Target, an HTH iclR-type domain-containing protein from Pseudomonadota: MARTPRPILDAAAGNVLAMIALHQDRPCPTNAEIIDWTGVPRRRLKAYLQSLVERGVIEIEYRDPEPSRRRMRAPGMPWTGWTRRGNSC

Starting binder, a 93-residue minibinder: EEEEEEEELEILLEVMKQMYKLMEKGLGSKSFRKEFRKAFEKLMKKHGEKLSKNFLKFLKLFFELAKRNPSLAKKFLKLVIKLLEEALEELEQ

Here is the predicted structure of the unmutated complex.
């Protein structure tokens, strides 16, 4: 039984928000770091983050698709720094 | 699984509201750490091993945020409380 409809926030989304807030003066967390802190499976991370964007929980901005660089924020809060060169998102 | 998720969100909401009230007091860093630790110890005693790993990581991250940037942490709490209330309301539907 698949459960894709979800409350706007759960513990994993809270961890994403907290990680973003802690990185206001650091490079954006990598996918590996987000997986480590949230437990979201790697194969589902992209869709999970996009669902958070669609629900208005986070914002993501991309700069260079190759190499890919991104930054994130919760609405109304400061952006993270950009991901480090060579890291993927 | 759904009842565990709802209960965890209710606990998180209660904790976030307590932390927000604590931050409104304007406590210095040392006093905030002390009161946070007391609240955390009560939470662990009351709920014990029922809390998920993600919940515990969230509290750790929040404590670090509150220590490093209290004003941002207060803003963060306001947002999280709002989102938690919306999430719980959605689950009740």
């Amino acid at each position: 039984m698949a459960r894709t409809p979800r409350p706007i926030l759960d513990a994993a989304a809270g961890n994403v928000l907290a990680m973003i807030a802690l990185h206001q003066d650091r490079p954006c967390p990598t996918n590996a770091e987000i997986i480590d802190w949230t437990g979201v499976p790697r194969r589902r991370l992209k869709a999970y983050l996009q669902s958070l964007v669609e629900r208005g929980v986070i914002e993501i901005e991309y700069r260079d698709p190759e190499p890919s660089r991104r930054r994130m924020r919760a609405p109304g809060m400061p952006w993270t720094g950009w991901t480090r060169r060579g890291n993927s998102c | 699984e759904e009842e565990e998720e709802e209960e965890e969100l209710e606990i998180l909401l209660e904790v976030m509201k307590q932390m927000y009230k604590l931050m409104e007091k304007g406590l210095g860093s040392k006093s905030f750490r002390k009161e946070f630790r007391k609240a955390f110890e009560k939470l662990m005693k009351k709920h014990g091993e029922k809390l998920s790993k993600n919940f515990l990581k969230f509290l750790k991250l929040f404590f670090e945020l509150a220590k490093r940037n209290p004003s941002l942490a207060k803003k963060f709490l306001k947002l999280v409380i709002k989102l938690l209330e919306e999430a719980l309301e959605e689950l009740e539907q």

Binder helix 3 lies along the target helix bearing N15, A18 and L22, and reaches target W37 and T38. Binder helix 4 spans the target's P7–L9 loop, L17 and M77, while helix 1 sits near target R6 and D10. Every structure and binding outcome here is computed, not measured. Substitutions are always in the binder, and each design is compared with its parent, the best design so far.

## Design 1: E2F

Problem: Binder E2, in helix 1, has no steady contact with the target. What is the expected affinity change for E2F?

Solution: None to speak of. F2 finds no lasting partner either, so the aromatic ring probably has nothing to bury itself against. The parent stays.

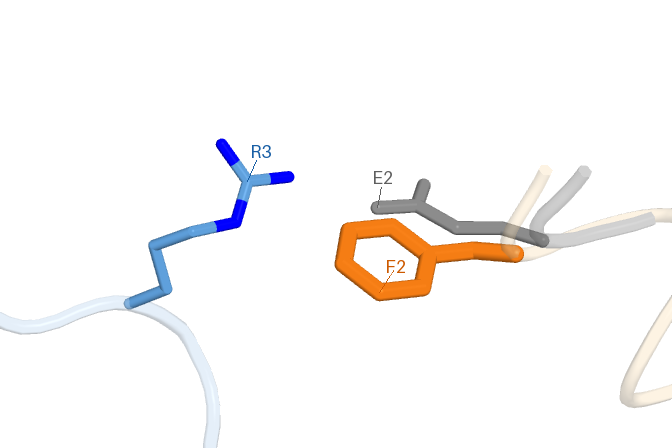
E2F near target R3, with the old side chain gray, the new one orange and target residues blue. Each close-up shows one of several predicted models, with close polar atoms joined by dashes; the text follows the consensus of the predictions, so the two can differ.

## Design 2: F76I

Problem: Binder F76, in helix 4, rests against target L17, A18, A21 and M77. Is F76I predicted to be deleterious to binding?

Solution: No, it is neutral. I76 gives up target A18 but keeps the rest, and binder L72 shifts from target P78 toward A21. A smaller hydrophobic side chain seems adequate on this greasy patch. F76 is retained.

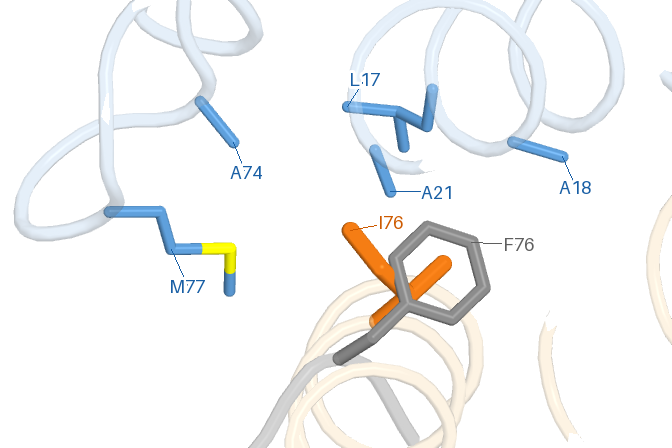
F76I with target L17, A18, A21, A74 and M77.

## Design 3: K57N

Problem: Binder K57, in helix 3, leans on target W37 and hydrogen-bonds to the backbone of target D36. If we swap in K57N, does the modelled binder hold on any differently?

Solution: Yes, it holds on better. N57 still lies against target W37 and now bonds to that residue's backbone instead. A short amide may make this bond with less loss of flexibility than a long lysine. This design becomes the parent.

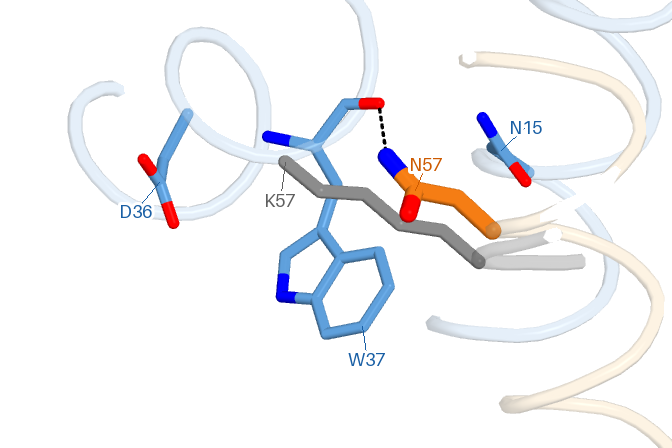
K57N with target N15, D36 and W37.

## Design 4: E90G

Problem: Binder E90, late in helix 4, hydrogen-bonds to the backbone of target I8. What affinity change is expected for E90G?

Solution: A decrease. G90 makes no steady target contact. Losing the bond is a likely cause, and glycine may also loosen the helix. E90 stays.

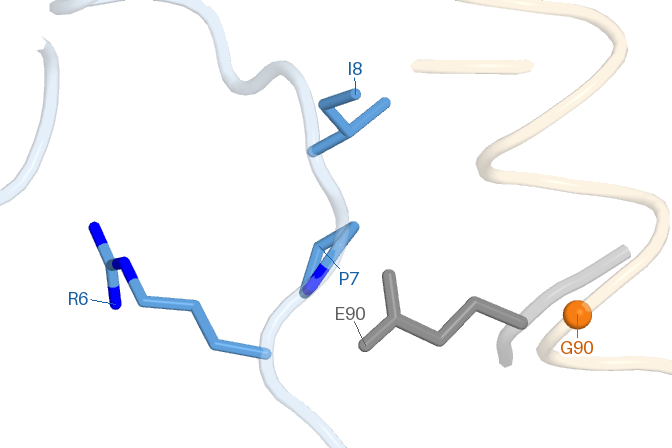
E90G with target R6, P7 and I8.

## Design 5: F55V, N57S, E64R, E90R

Problem: In helix 3, binder F55 grazes target A11, N57 packs and bonds with target W37, and E64 touches target L22. Binder E90 bonds to the target I8 backbone. Is the combination F55V, N57S, E64R and E90R predicted to be deleterious?

Solution: Yes, strongly. S57 and R90 lack their predecessors' backbone bonds, and binder N54 loses a hydrogen bond to target N15. V55 still grazes target A11, while R64 sits near the like-charged target R26. The missing bonds could explain the drop, but no single substitution can be blamed. The parent stays.

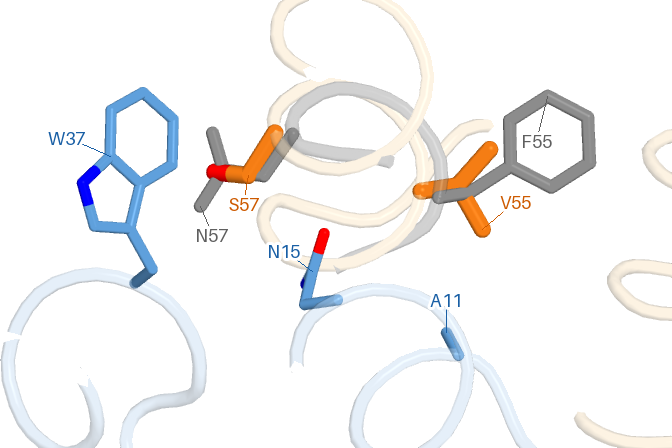
N57S and F55V with target A11, N15 and W37.

## Design 6: L61I

Problem: Binder L61, in helix 3, nestles among target N15, A18, L22 and W37. With L61I, is the binder's predicted hold any different?

Solution: Yes, it is far weaker. I61 trades target N15 for M19 and keeps the other contacts. That modest change hardly accounts for so large a loss. Isoleucine branches next to the backbone, so it may fit this pocket poorly and suit the helix less well. L61 stays.

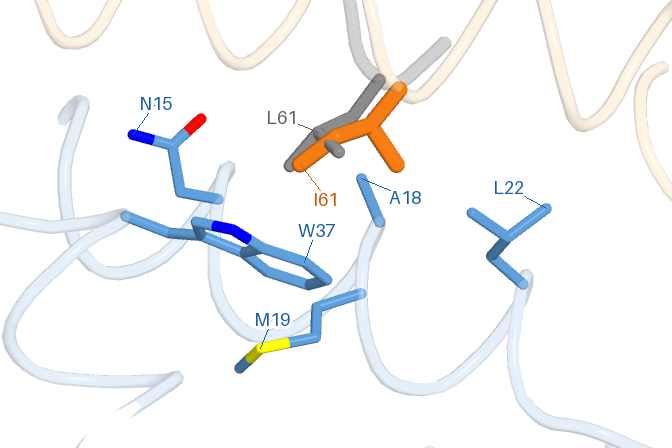
L61I with target N15, A18, M19, L22 and W37.

## Design 7: E8L, K60V, L61K, L91Y

Problem: Binder E8 brushes target A11, K60 has no steady contact in this parent, L61 fills the pocket beside target W37, and L91 touches target P7. What is the expected affinity change for E8L, K60V, L61K and L91Y together?

Solution: A large decrease. L8 and V60 make no steady contact, and Y91 still meets target P7. K61 trades target N15 for M19, as isoleucine did, and binder N54 loses a bond to target N15. A charge in this largely hydrophobic pocket is a plausible culprit, though it is not tested alone. None is kept.

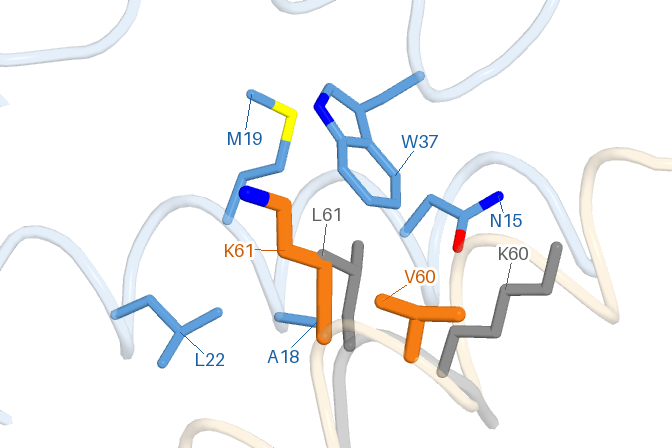
L61K and K60V with target N15, A18, M19, L22 and W37.

## Design 8: L9F, F55L, L72P, L83M

Problem: Binder L9 touches target P7 and D10, and F55 grazes target A11. In helix 4, binder L72 meets target Q24, M77 and P78, and L83 meets target I8 and L9. Are L9F, F55L, L72P and L83M together predicted to harm binding?

Solution: Yes, severely. The binder cannot be placed reliably on the target, so there are no contacts to interpret. Proline lacks a backbone NH and could distort helix 4, but the other substitutions may contribute. The parent stays.

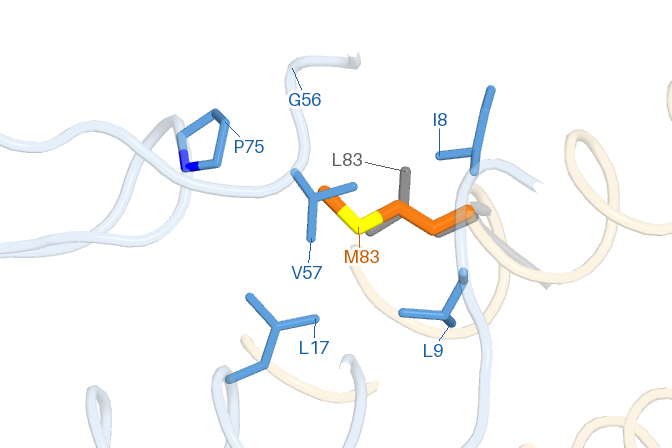
L83M with target I8, L9, L17, G56, V57 and P75.

## Design 9: F55Y, V80M, E90Q, L91M

Problem: Binder F55 skims target A11, and V80 skims target L9 and L17. Binder E90 bonds to the target I8 backbone, and L91 rests on target P7. If we swap in F55Y, V80M, E90Q and L91M, does the modelled hold change?

Solution: Yes, it weakens greatly. Y55 and M80 press on target A11 and L9 respectively, while Q90 and M91 preserve the old contacts. Elsewhere, binder N54 loses its contact with target A12 and a bond to target N15, and binder L9 leaves target P7. The added bulk may nudge the binder out of position, but the cause is not isolated. None is kept.

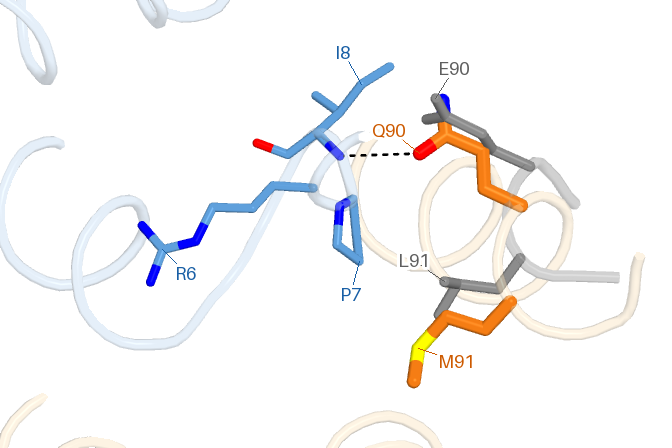
E90Q and L91M with target R6, P7 and I8.

## Design 10: R68I

Problem: Binder R68, in helix 3, hydrogen-bonds to the target L22 backbone and lies near the positive target R26. What affinity change is expected for R68I?

Solution: A large decrease, with no trustworthy bound arrangement. Removing a possible charge repulsion is evidently not enough. The short, branched isoleucine may suit this spot poorly, but there are no contacts to confirm that. R68 stays.

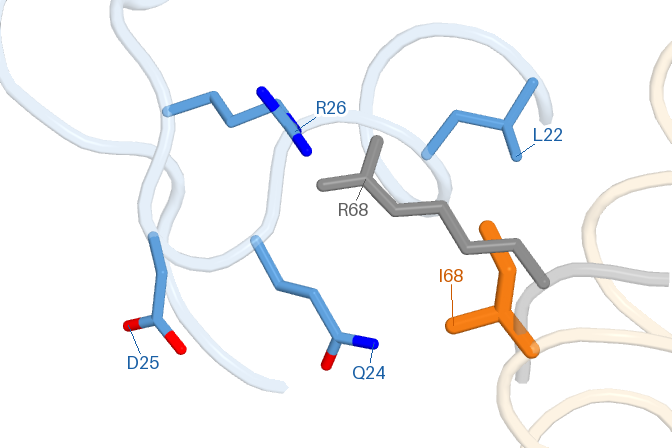
R68I with target L22, Q24, D25 and R26.

## Design 11: L79Y

Problem: Binder L79, in helix 4, makes only glancing contact with target A74, P75 and M77. Is L79Y predicted to be deleterious?

Solution: No; it is highly advantageous. Y79 packs against those residues and target L17, and hydrogen-bonds to the backbone of target G56 and V57. The ring probably fills space that leucine leaves empty, while the hydroxyl reaches polar groups beyond it. Binder L61 also gains target M19, and binder F76 gives up target M77. This design becomes the parent.

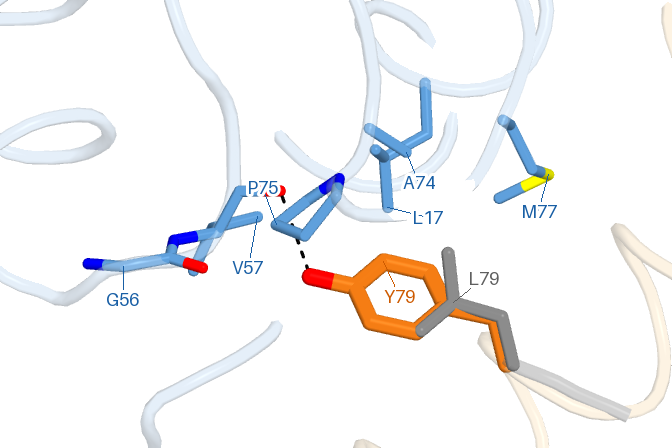
L79Y with target L17, G56, V57, A74, P75 and M77.

## Design 12: R68M

Problem: In this parent, binder R68 still lies near target R26 but shows no steady hydrogen bond. With R68M, does the modelled binder hold on any differently?

Solution: Not really; same as before. M68 only brushes target L22 and R26, so a positive charge seems dispensable here. Methionine may succeed where isoleucine does not because it is long and flexible like arginine, although the parents differ and Y79 could be cushioning the change. R68 is retained.

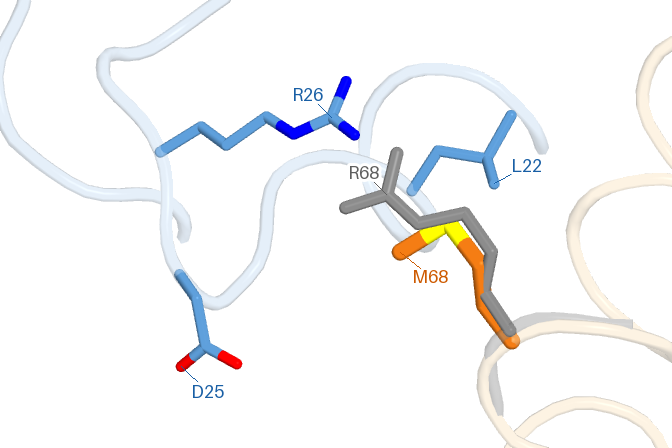
R68M with target L22, D25 and R26.

## Design 13: E5D

Problem: Binder E5, in helix 1, sits near the similarly negative target D10. What is the expected affinity change for E5D?

Solution: Essentially none. The shorter D5 has no steady target contact, which suggests that any repulsion from target D10 costs little. The parent stays.

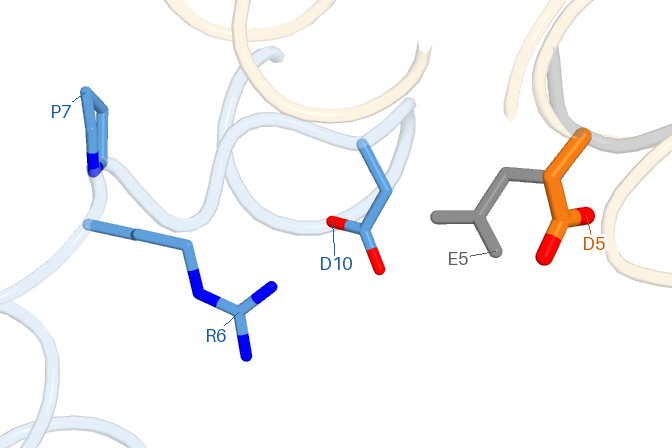
E5D with target R6, P7 and D10.

## Design 14: E6K, E64R, V80I, E86I

Problem: Binder E6 has no steady contact, and E64 touches target L22. In helix 4, binder V80 skims target L9 and L17, and E86 skims target I8. Is the combination E6K, E64R, V80I and E86I predicted to be deleterious?

Solution: No; it is advantageous. R64 spans target L22 and W37, I80 packs against target L17, and I86 against target I8. K6 stays clear of the target. Fuller hydrophobic packing is a plausible reason, but the credit belongs to the set, and E64R also appears in the much weaker prediction for design 5. All four are carried forward.

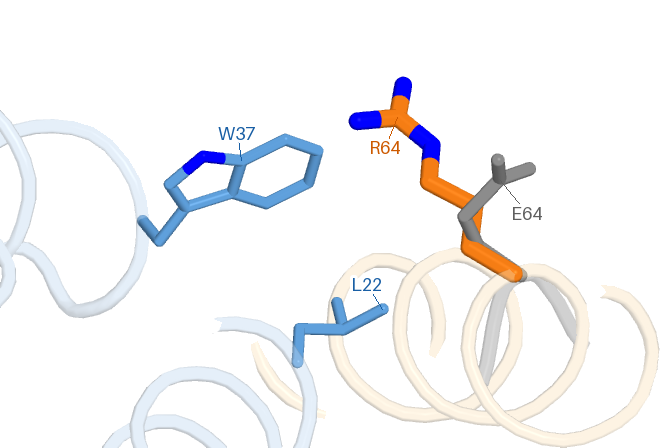
E64R with target L22 and W37.

## Design 15: E2H

Problem: Binder E2 now lightly touches target T4. If we swap in E2H, does the predicted hold change?

Solution: Not really. H2 lies against target T4, but a contact between two chain ends, both probably mobile, may be worth little. The parent stays.

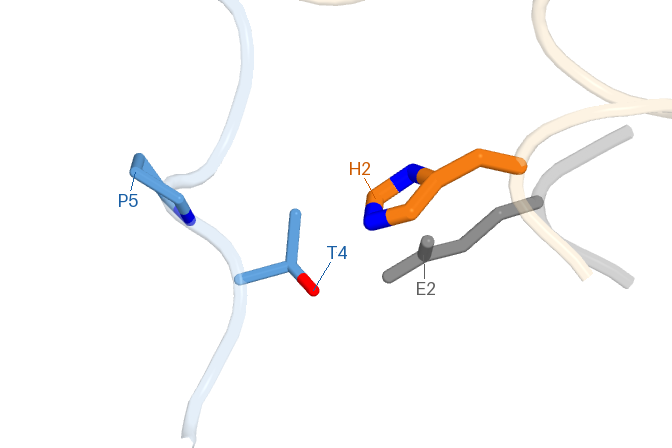
E2H with target T4 and P5.

## Design 16: L83E

Problem: Binder L83, one helical turn from Y79, packs against target L9. What affinity change is expected for L83E?

Solution: A large decrease. E83 meets target P7 instead, and binder Y79 loses its bonds to target G56 and V57. A new salt bridge between binder E90 and target R6 does not compensate. The carboxylate probably cannot settle against the hydrophobic target L9, and the disturbance seems to spread to the tyrosine. L83 stays.

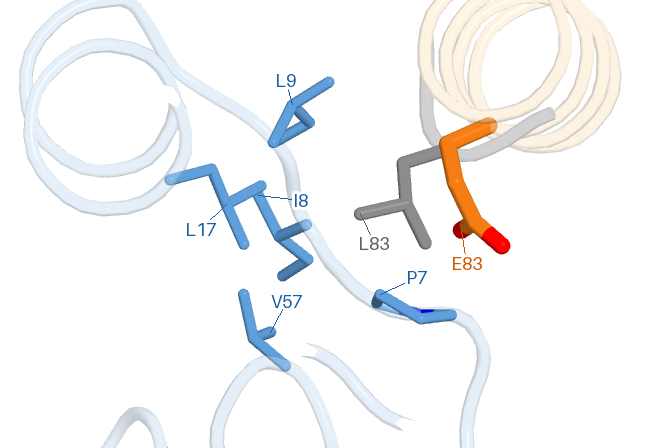
L83E with target P7, I8, L9, L17 and V57.

## Design 17: E2D

Problem: Binder E2 makes only slight contact with target T4. Is E2D predicted to be deleterious?

Solution: No, it is neutral. D2 has no steady contact, and binder F58 loses touch with target A18 at no evident cost. With phenylalanine and histidine also neutral, position 2 appears to contribute little. The parent stays.

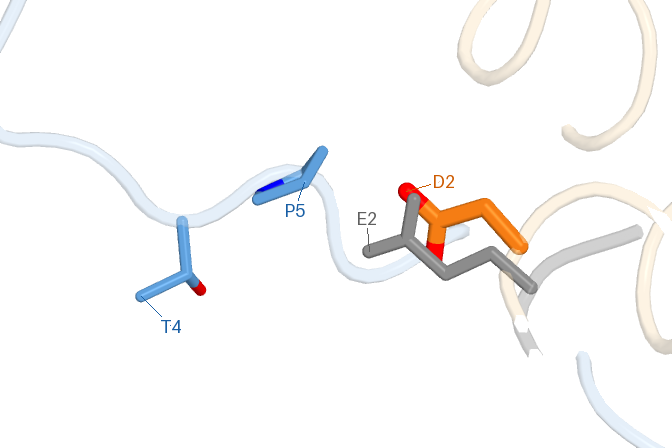
E2D with target T4 and P5.

## What the predictions favor

Design 14 is the best overall, carrying E6K, K57N, E64R, L79Y, V80I and E86I. Its modelled interface is confident, and its predicted binding is far stronger than that of the starting binder.

Final binder: EEEEEKEELEILLEVMKQMYKLMEKGLGSKSFRKEFRKAFEKLMKKHGEKLSKNFLNFLKLFFRLAKRNPSLAKKFLKYIIKLLEIALEELEQ

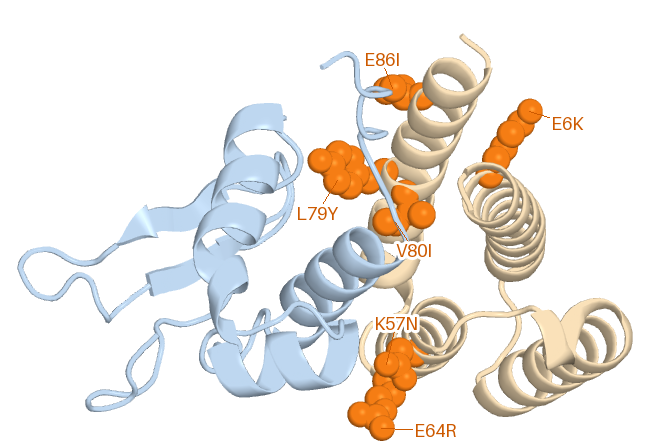
The final complex, with the target pale blue, the binder pale orange and side chains that differ from the start as orange spheres.

On binder helix 3, the predictions favor leucine at 61, in the pocket formed by target N15, A18, M19, L22 and W37, and asparagine at 57, bonding to the target W37 backbone. Binder N54 and F58 engage target N15. Neither is substituted, but several poorly scoring combinations lose an N54 bond there. Position 68 accepts the long arginine or methionine.

On helix 4, they favor tyrosine at 79, which combines packing with bonds to the target G56 and V57 backbone, and leucine at 83 against target L9. Position 76 takes phenylalanine or isoleucine, and glutamate at 90 supplies a bond to the target I8 backbone. Isoleucines at 80 and 86 and arginine at 64 are supported only as part of a set. Binder positions 2 and 5 appear to matter little.

The predictions argue against isoleucine at 61 or 68, glutamate at 83 and glycine at 90. Lysine at 61 and proline at 72 are also suspect, though each is seen only alongside other substitutions.